# Side-chain changes in a minibinder against a DUF1493 family protein

The target was a DUF1493 family protein from Weeksellaceae.

Target sequence: MLHFKIINNPTEEDVILFFKQHGAYSDRDGIHTVLNTTDRDYLDLIEMFEEFFTIFNLIKNPEDFDVDKYFYEQTFSDFIKWLFCIKNKNLPVYPPITIAHMIEVVKRKEWFEPE

Starting binder sequence: MINMKGLSREEREEAYHSPKTRELYALKREMKRLALAIRASGSEEEIARLSAELFRDFLRYLEVMAEN

Predicted structure:
Amino acid sequence: MLHFKIINNPTEEDVILFFKQHGAYSDRDGIHTVLNTTDRDYLDLIEMFEEFFTIFNLIKNPEDFDVDKYFYEQTFSDFIKWLFCIKNKNLPVYPPITIAHMIEVVKRKEWFEPE
Amino acid sequence: MINMKGLSREEREEAYHSPKTRELYALKREMKRLALAIRASGSEEEIARLSAELFRDFLRYLEVMAEN
């Protein structure tokens, strides 16, 4: 399985490369790139984080990572507003997860909440 | 691994891997790609062509949503 080779001694560079390969790294923002913006697809985020936790062999803490706490599942109405550039005053605000945060998650070998 | 609120991993895989759900998400991704390309374009001809593609995808999206 090419996507699930576990990295036993992960480095900061391994984490950065992972997010670059998923198109989730901004050269402008670097490691402060926010991963869970509301315009990213809910299922894409779930798959990327699931792969991340697998590859970096993180301790299983299912009660600590509730995807609905961090990832916005865009409603049809909100998708239409985004698509037609209609101002949307009702977008939720989620605790931001940055690449820098994920680097710290790998160093601690466990998920912990941002901020 | 990841705890998906309200669904087990097995249930989530079944719900999100249906042909209908896959087509809806594929259309949504393509429409987002087209919308961003339109916003970035400086060519009226390119904008018109991409907008026609976007509209076609939007109609297909609505059609798939209406299927039971």
């Amino acid at each position: 399985m090419l996507h699930f080779k576990i990295i036993n001694n992960p480095t900061e560079e391994d984490v950065i490369l992972f997010f670059k390969q998923h198109g989730a790294y901004s050269d402008r923002d670097g490691i402060h790139t926010v991963l869970n913006t509301t315009d990213r697809d809910y299922l894409d985020l779930i798959e990327m984080f699931e792969e991340f936790f697998t590859i970096f062999n993180l301790i299983k803490n299912p009660e600590d990572f509730d995807v609905d706490k961090y990832f916005y599942e865009q409603t049809f109405s909100d998708f239409i507003k985004w698509l037609f550039c209609i101002k949307n005053k009702n977008l939720p605000v989620y605790p931001p997860i940055t690449i820098a945060h994920m680097i710290e998650v790998v160093k601690r070998k466990e998920w912990f909440e941002p901020e | 691994m990841i705890n998906m609120k309200g669904l087990s991993r097995e249930e989530r895989e079944e719900a999100y891997h249906s042909p209908k759900t896959r087509e809806l998400y594929a259309l949504k991704r393509e429409m987002k790609r087209l919308a961003l390309a339109i916003r970035a374009s400086g060519s009226e001809e390119e904008i018109a062509r991409l907008s026609a593609e976007l509209f076609r995808d939007f109609l297909r999206y609505l059609e798939v949503m209406a299927e039971n």

All structures and differences in binding reported here were predicted by computation, not measured.

## 1. Positions 1 and 5

The starting binder was the first template, meaning the best design so far. It received M to F at position 1 and K to R at position 5, in its N-terminal loop. M1 had grazed target F53, T54 and P62, while K5 lay against target D68. Of the two designs, the variant was the better predicted binder, and it became the template.

The binder shifted, setting F1 against target Q74, T75, F76 and F79. R5 formed a salt bridge with target D68 and hydrogen bonds with target D68, F71, E73 and Y94. Either change may have helped anchor the loop.

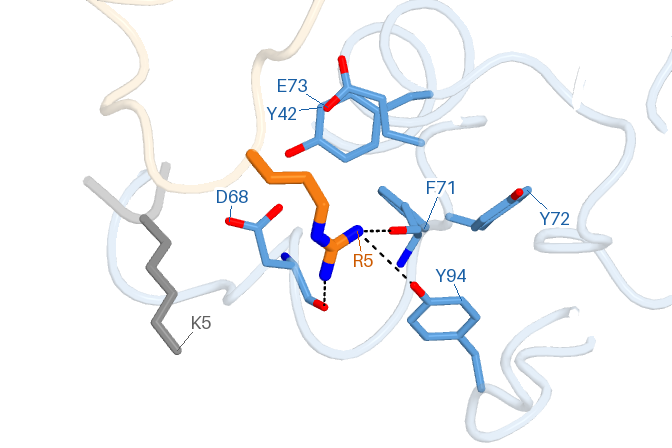
K to R at position 5 (old side chain gray, overlaid on the new pose; new one orange), with target D68, F71, E73 and Y94 in blue. Only one of the repeated predictions is pictured each time, with dashes for its possible hydrogen bonds; only those that persist from model to model count as bonds in the text.

## 2. Positions 1 and 12

This variant combined F to N at position 1 with R to Q at position 12. F1 had touched target Q74, T75, F76 and F79; R12, in the first helix, met target I46 and paired with target E50. The variant likely ranked below the template as a binder.

In a shifted pose, N1 met target I59 and Q12 had no lasting partner. Losing either the aromatic packing or the salt bridge could account for this.

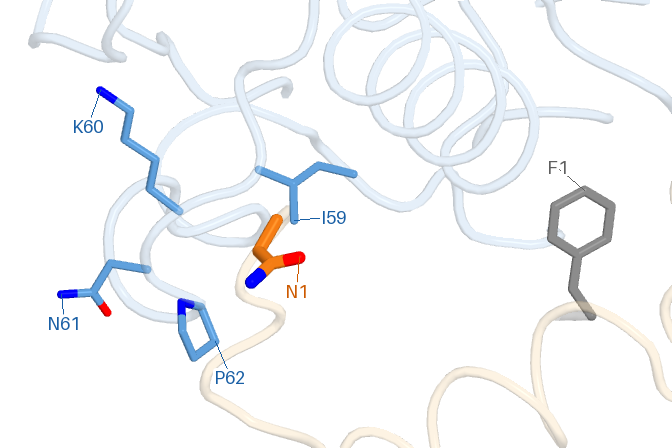
F to N at position 1, overlaid in the new pose near target I59 and P62.

## 3. Positions 29 and 32

The second helix received R to S at position 29 and K to L at position 32. R29 had formed a salt bridge with target D44, while K32 hydrogen-bonded to the target's D39 backbone and lay against its F79 and W82. The predicted binding outcome was a large loss.

No reliable pose emerged. Both changes removed positive charge beside acidic target residues, a plausible cause.

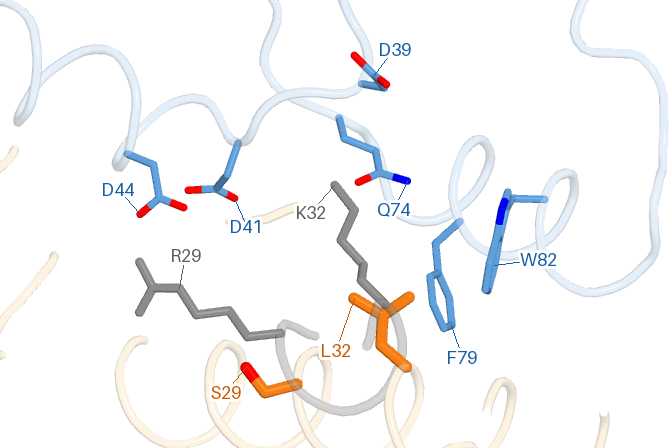
R to S at position 29 and K to L at position 32, with target D39, D44, F79 and W82.

## 4. Position 39

The sole change was R to V at position 39. R39 had hydrogen-bonded to the backbone of target W82 and L83 and touched target W82 and C85. This binder was predicted to grip the target far worse.

It could not be placed with confidence. Valine lacks arginine's reach and side-chain hydrogen-bond donors, which probably secured this end of the target helix.

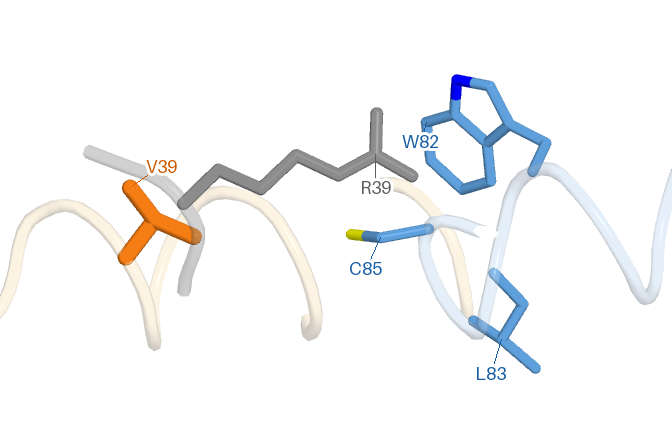
R to V at position 39, with target W82, L83 and C85.

## 5. Positions 12 and 25

R to E at position 12 accompanied Y to I at position 25. R12 had contacted target I46 and E50, and Y25 target D41 and L43. Predicted binding was impaired.

I25 still reached target L43, but E12 sat near the like charge of target E50. The binder moved, drawing F1 away from target Q74, T75 and F76. Repulsion may have contributed, as may the smaller side chain at position 25.

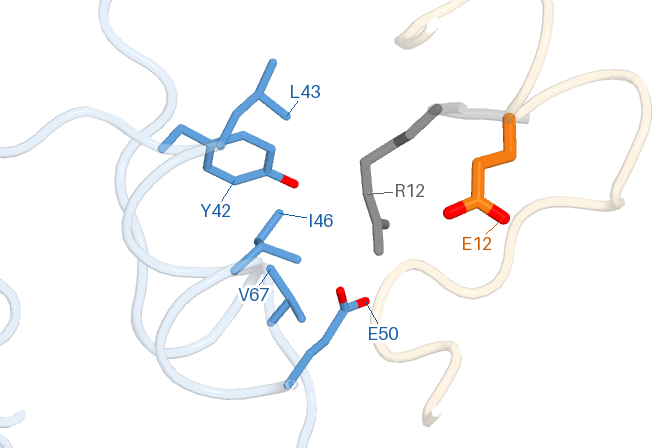
R to E at position 12, with target I46 and E50.

## 6. Positions 3 and 4

The loop received N to K at position 3 and M to S at position 4. N3 had only brushed target E73; M4 rested on target Y42, L43 and E73, with a backbone hydrogen bond to the last. Of the two designs, the template was expected to bind better.

In the altered pose, K3 bonded backbone to backbone with target F65 and V67, and S4 hydrogen-bonded to target Y42. These bonds apparently did not repay the packing lost at binder positions 1 and 4.

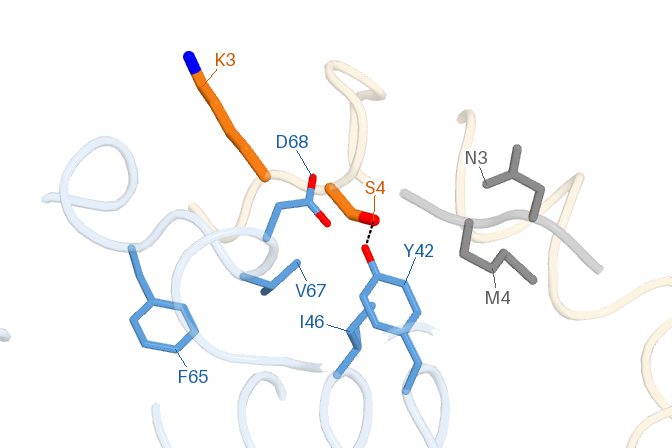
N to K at position 3 and M to S at position 4, overlaid in the new pose near target Y42, F65 and V67.

## 7. Positions 5 and 39

R to Y at position 5 was paired with R to L at position 39. R5 had bonded to target D68, F71, E73 and Y94, and R39 to target W82 and L83. The variant likely ranked far below the template as a binder.

Its placement was uncertain. Neither replacement offers arginine's charge or multiple donors, so both polar attachments may have suffered.

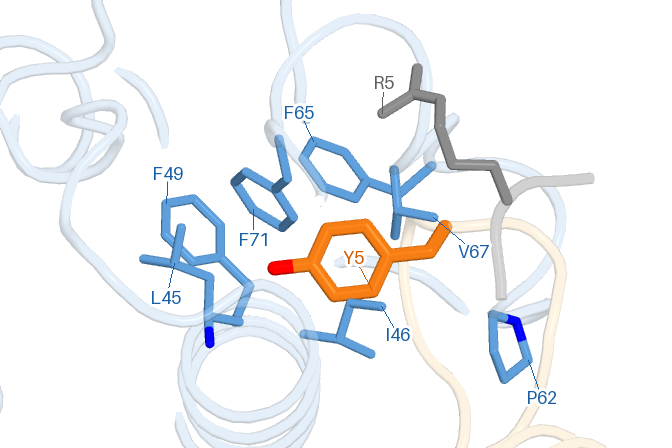
R to Y at position 5, laid onto the earlier pose near target F49, F65, V67 and F71.

## 8. Positions 3 and 29

The changes were N to F at position 3 and R to A at position 29. N3 had scarcely reached target E73, whereas R29 paired with target D44. The computed binding outcome was a gain, and the variant became the template.

F3 lay against target E73 and T75, A29 had no stable contact, and F1 left target Q74 and F79. The new ring probably outweighed these losses. The salt bridge thus appeared dispensable, casting suspicion on position 32 in variant 3.

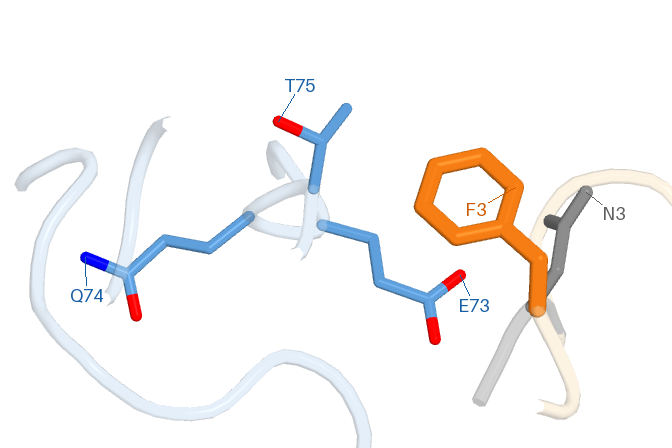
N to F at position 3, with target E73, Q74 and T75.

## 9. Positions 5 and 35

R to M at position 5 came with A to P at position 35. R5 had held the polar network around target D68, and A35 sat against target W82. The modelled grip on the target was far weaker.

No dependable pose was found. Methionine cannot reproduce arginine's side-chain bonds, and proline tends to break helices; either could have been responsible.

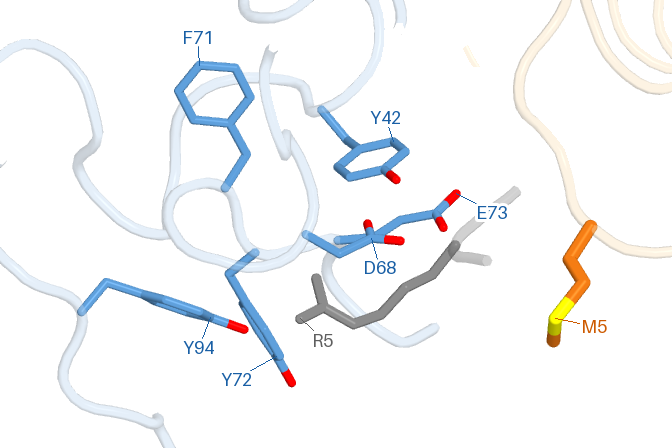
R to M at position 5, laid onto the earlier pose near target D68, E73 and Y94.

## 10. Position 32

This variant carried K to R at position 32. K32 had hydrogen-bonded to the target's Q74 and D39 backbone while touching its F79 and W82. Predicted binding was improved, and the change entered the template.

R32 kept these contacts except the bond to target Q74, so the contacts alone did not explain the gain. Its broad, flat charged group may better suit a site both polar and aromatic.

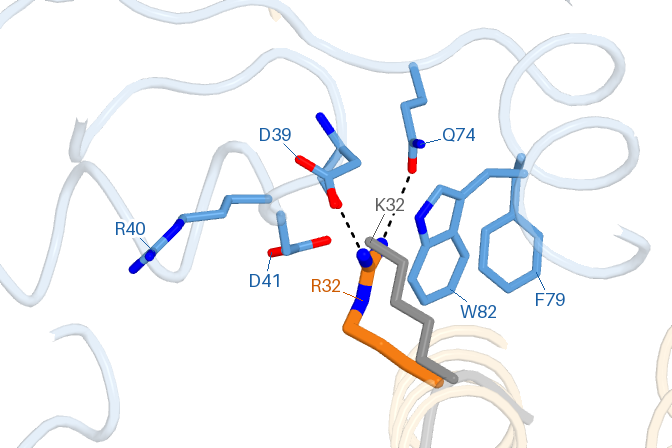
K to R at position 32, with target D39, Q74, F79 and W82.

## 11. Positions 1 and 4

F to Y at position 1 was combined with M to R at position 4. F1 had rested on target T75 and F76, and M4 on target Y42 and L43. Of the two designs, the template was by far the better predicted binder.

The pose changed: Y1 met target E50, R4 grazed target V67, and R5 lost contacts with target D68. Added polarity at either position may have dislodged the loop.

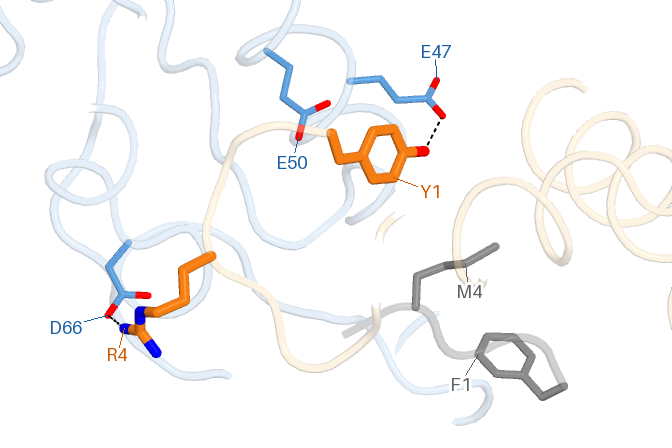
F to Y at position 1 and M to R at position 4, overlaid in the new pose near target E47, E50 and D66.

## 12. Position 32

The single change was R to Y at position 32, where arginine had bonded to the target's D39 backbone and lain against its F79 and W82. The variant likely ranked far below the template as a binder.

Y32 kept both aromatic neighbours but hydrogen-bonded to target Q74 instead. Packing therefore seemed insufficient without the positive charge or the backbone bond.

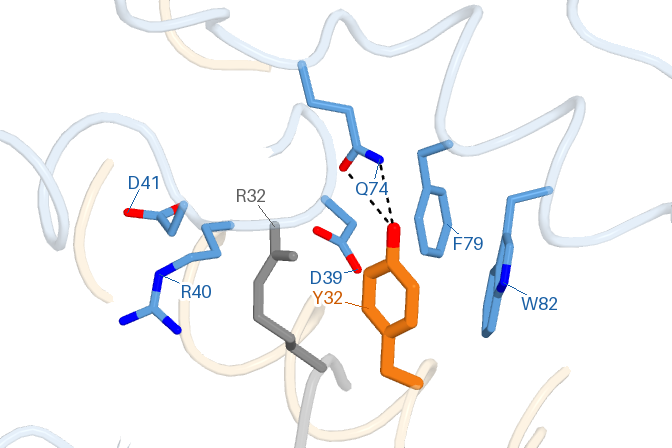
R to Y at position 32, with target D39, Q74, F79 and W82.

## 13. Positions 32 and 61

R to Y at position 32 was joined by Y to M at position 61, in the third helix. R32 had contacted target D39, F79 and W82, and Y61 target F76. Against the template, the predicted binding outcome was a loss.

Y32 touched only target W82, while M61 reached target F76 and F79. The loss was smaller than in variant 12, suggesting that the flexible methionine partly compensated.

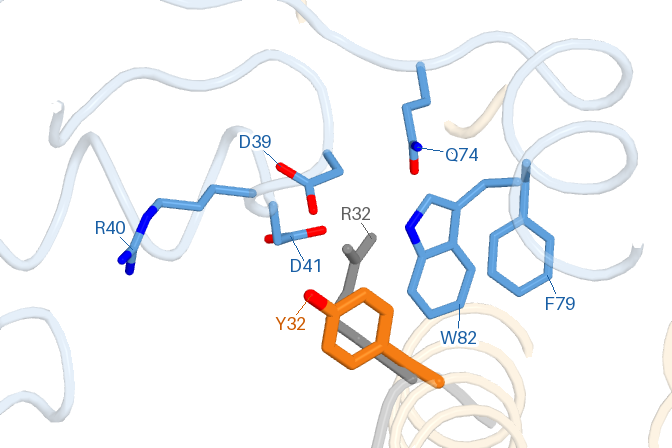
R to Y at position 32, with target D39, F79 and W82.

## 14. Position 4

This variant carried M to L at position 4. M4 had lain against target Y42 and L43, its backbone bonded to target E73. The binder was expected to grip the target less well.

L4 retained all these contacts, leaving the loss unexplained by them. Branched leucine may have fitted the surface less closely than methionine.

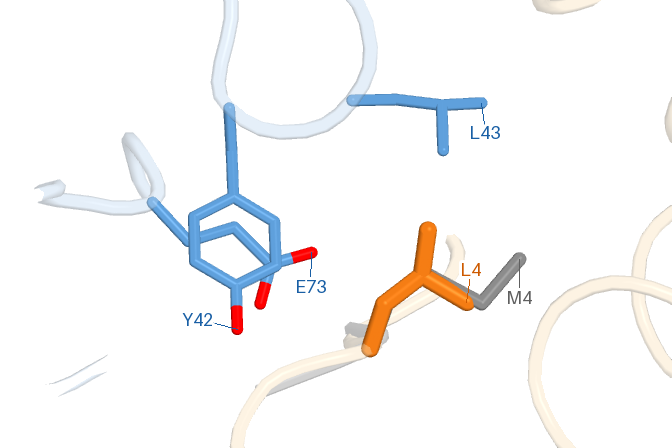
M to L at position 4, with target Y42, L43 and E73.

## 15. Position 39

R to M at position 39 replaced a side chain that touched target W82 and hydrogen-bonded to its backbone. Predicted binding was severely impaired.

The binder had no trustworthy placement. Since long methionine and short valine both fared badly, arginine's charged, hydrogen-bonding tip probably mattered more than length alone.

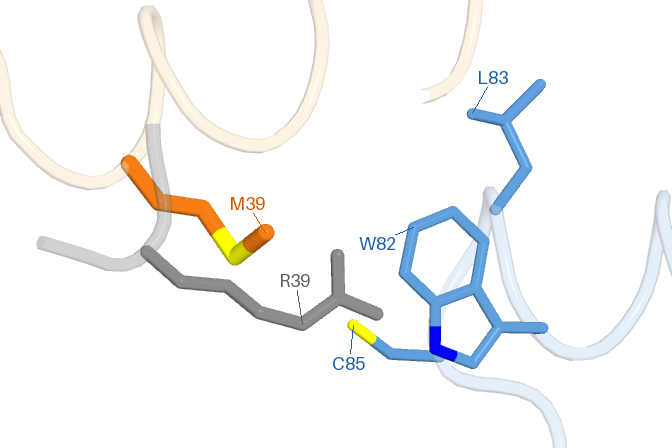
R to M at position 39, with target W82, L83 and C85.

## 16. Positions 1 and 3

The loop received F to M at position 1 and F to Y at position 3. F1 had touched target T75 and F76, and F3 target E73. Between variant and template, the predictions strongly favored the template.

Neither new residue held a steady contact, and M4 moved from target Y42 and L43 to target E50 and F53. One or both phenylalanines apparently kept the loop in place.

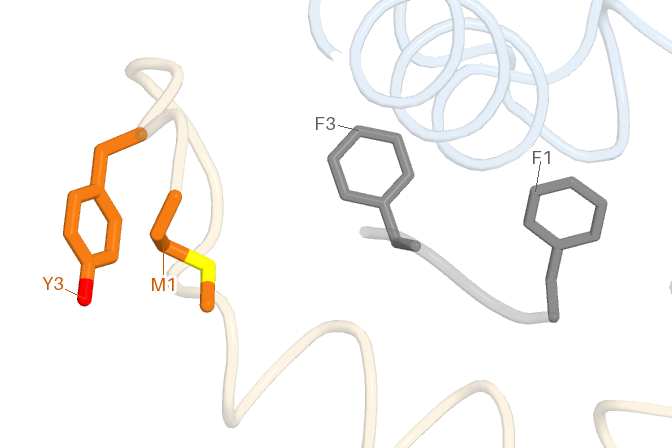
F to M at position 1 and F to Y at position 3, overlaid in the new pose with no target residue close enough to draw.

## 17. Positions 39 and 62

R to V at position 39 accompanied L to F at position 62. R39 had bonded to target W82, and L62 rested on target F76. As a binder, the variant likely stood far below the template.

No reliable pose resulted. Valine alone had done similar harm in variant 4, so the effect of binder F62 could not be judged.

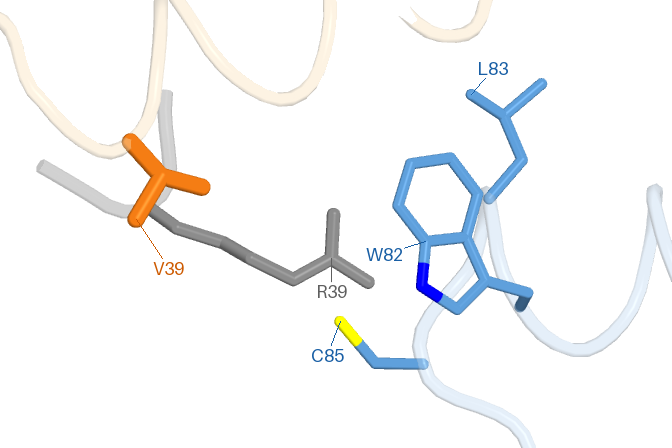
R to V at position 39, with target W82, L83 and C85.

## 18. Positions 4 and 54

M to L at position 4 came with L to F at position 54. M4 had contacted target Y42, L43 and E73, and L54 target L83. The computed binding outcome was a large loss.

The pose was unresolved. Leucine alone had cost less in variant 14, suggesting that the bulkier binder F54 added harm, perhaps through crowding.

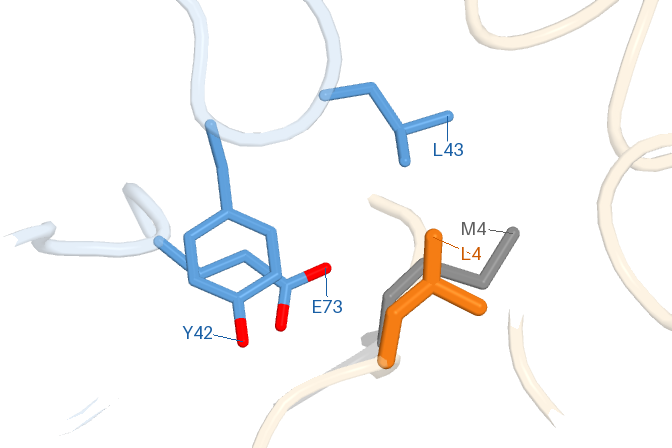
M to L at position 4, with target Y42, L43 and E73.

## 19. Positions 3 and 58

F to R at position 3 was paired with F to L at position 58. F3 had touched target E73, and F58 target I80 and F84. This binder's predicted grip was far worse.

L58 retained both partners and added target F76, but R3 only brushed target E63. The binder shifted, and F1 left target T75 and F76. Loop displacement was a plausible cause, although neither change was tested alone.

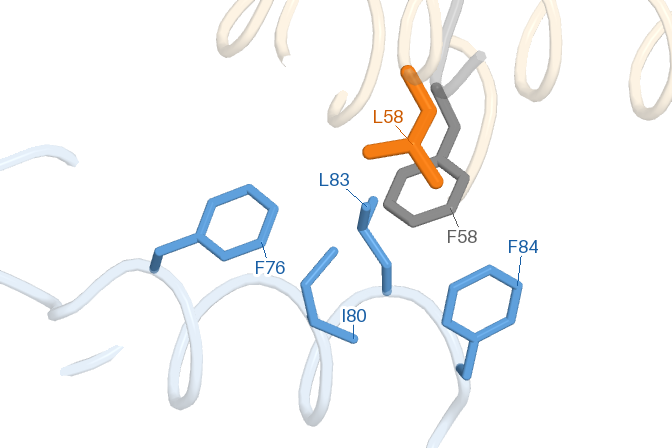
F to L at position 58, with target F76, I80, L83 and F84.

## The best design and the target's preferences

Variant 10 was the best overall and was predicted to bind far better than the start. It carried M to F at position 1, N to F at position 3, K to R at position 5, R to A at position 29 and K to R at position 32.

Final binder sequence: FIFMRGLSREEREEAYHSPKTRELYALKAEMRRLALAIRASGSEEEIARLSAELFRDFLRYLEVMAEN

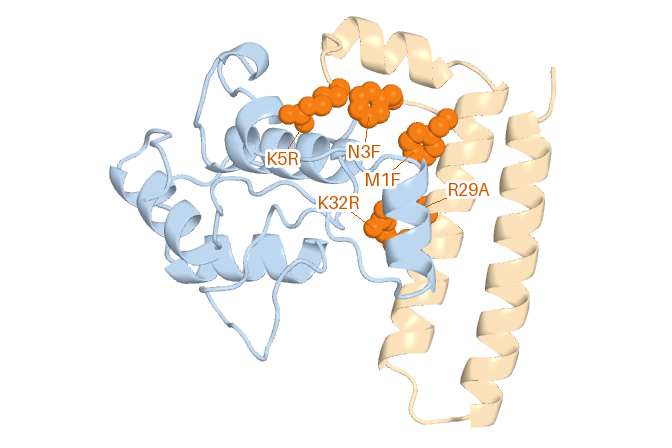
The final complex, with the target pale blue, the binder pale orange and the changed side chains as orange spheres.

The predictions favored arginines able to bond to the target backbone: binder R5 at target D68 and F71, R32 at target D39, and R39 at target W82. Single changes supported this at positions 32 and 39. In the binder's loop, they favored phenylalanines at positions 1 and 3, along target E73 to F76, and methionine at position 4, against target Y42 and L43. Binder M31, A35, L36, L54, F58, Y61, L62 and M65 covered the target's hydrophobic face from F76 to F84, although none was varied alone.

The predictions disfavored uncharged replacements at binder positions 32 and 39, and even the conservative leucine at position 4. Paired changes argued, less certainly, against more polar residues at positions 1, 3 and 4, loss of arginine at 5 or 12, proline at 35 and added bulk at 54.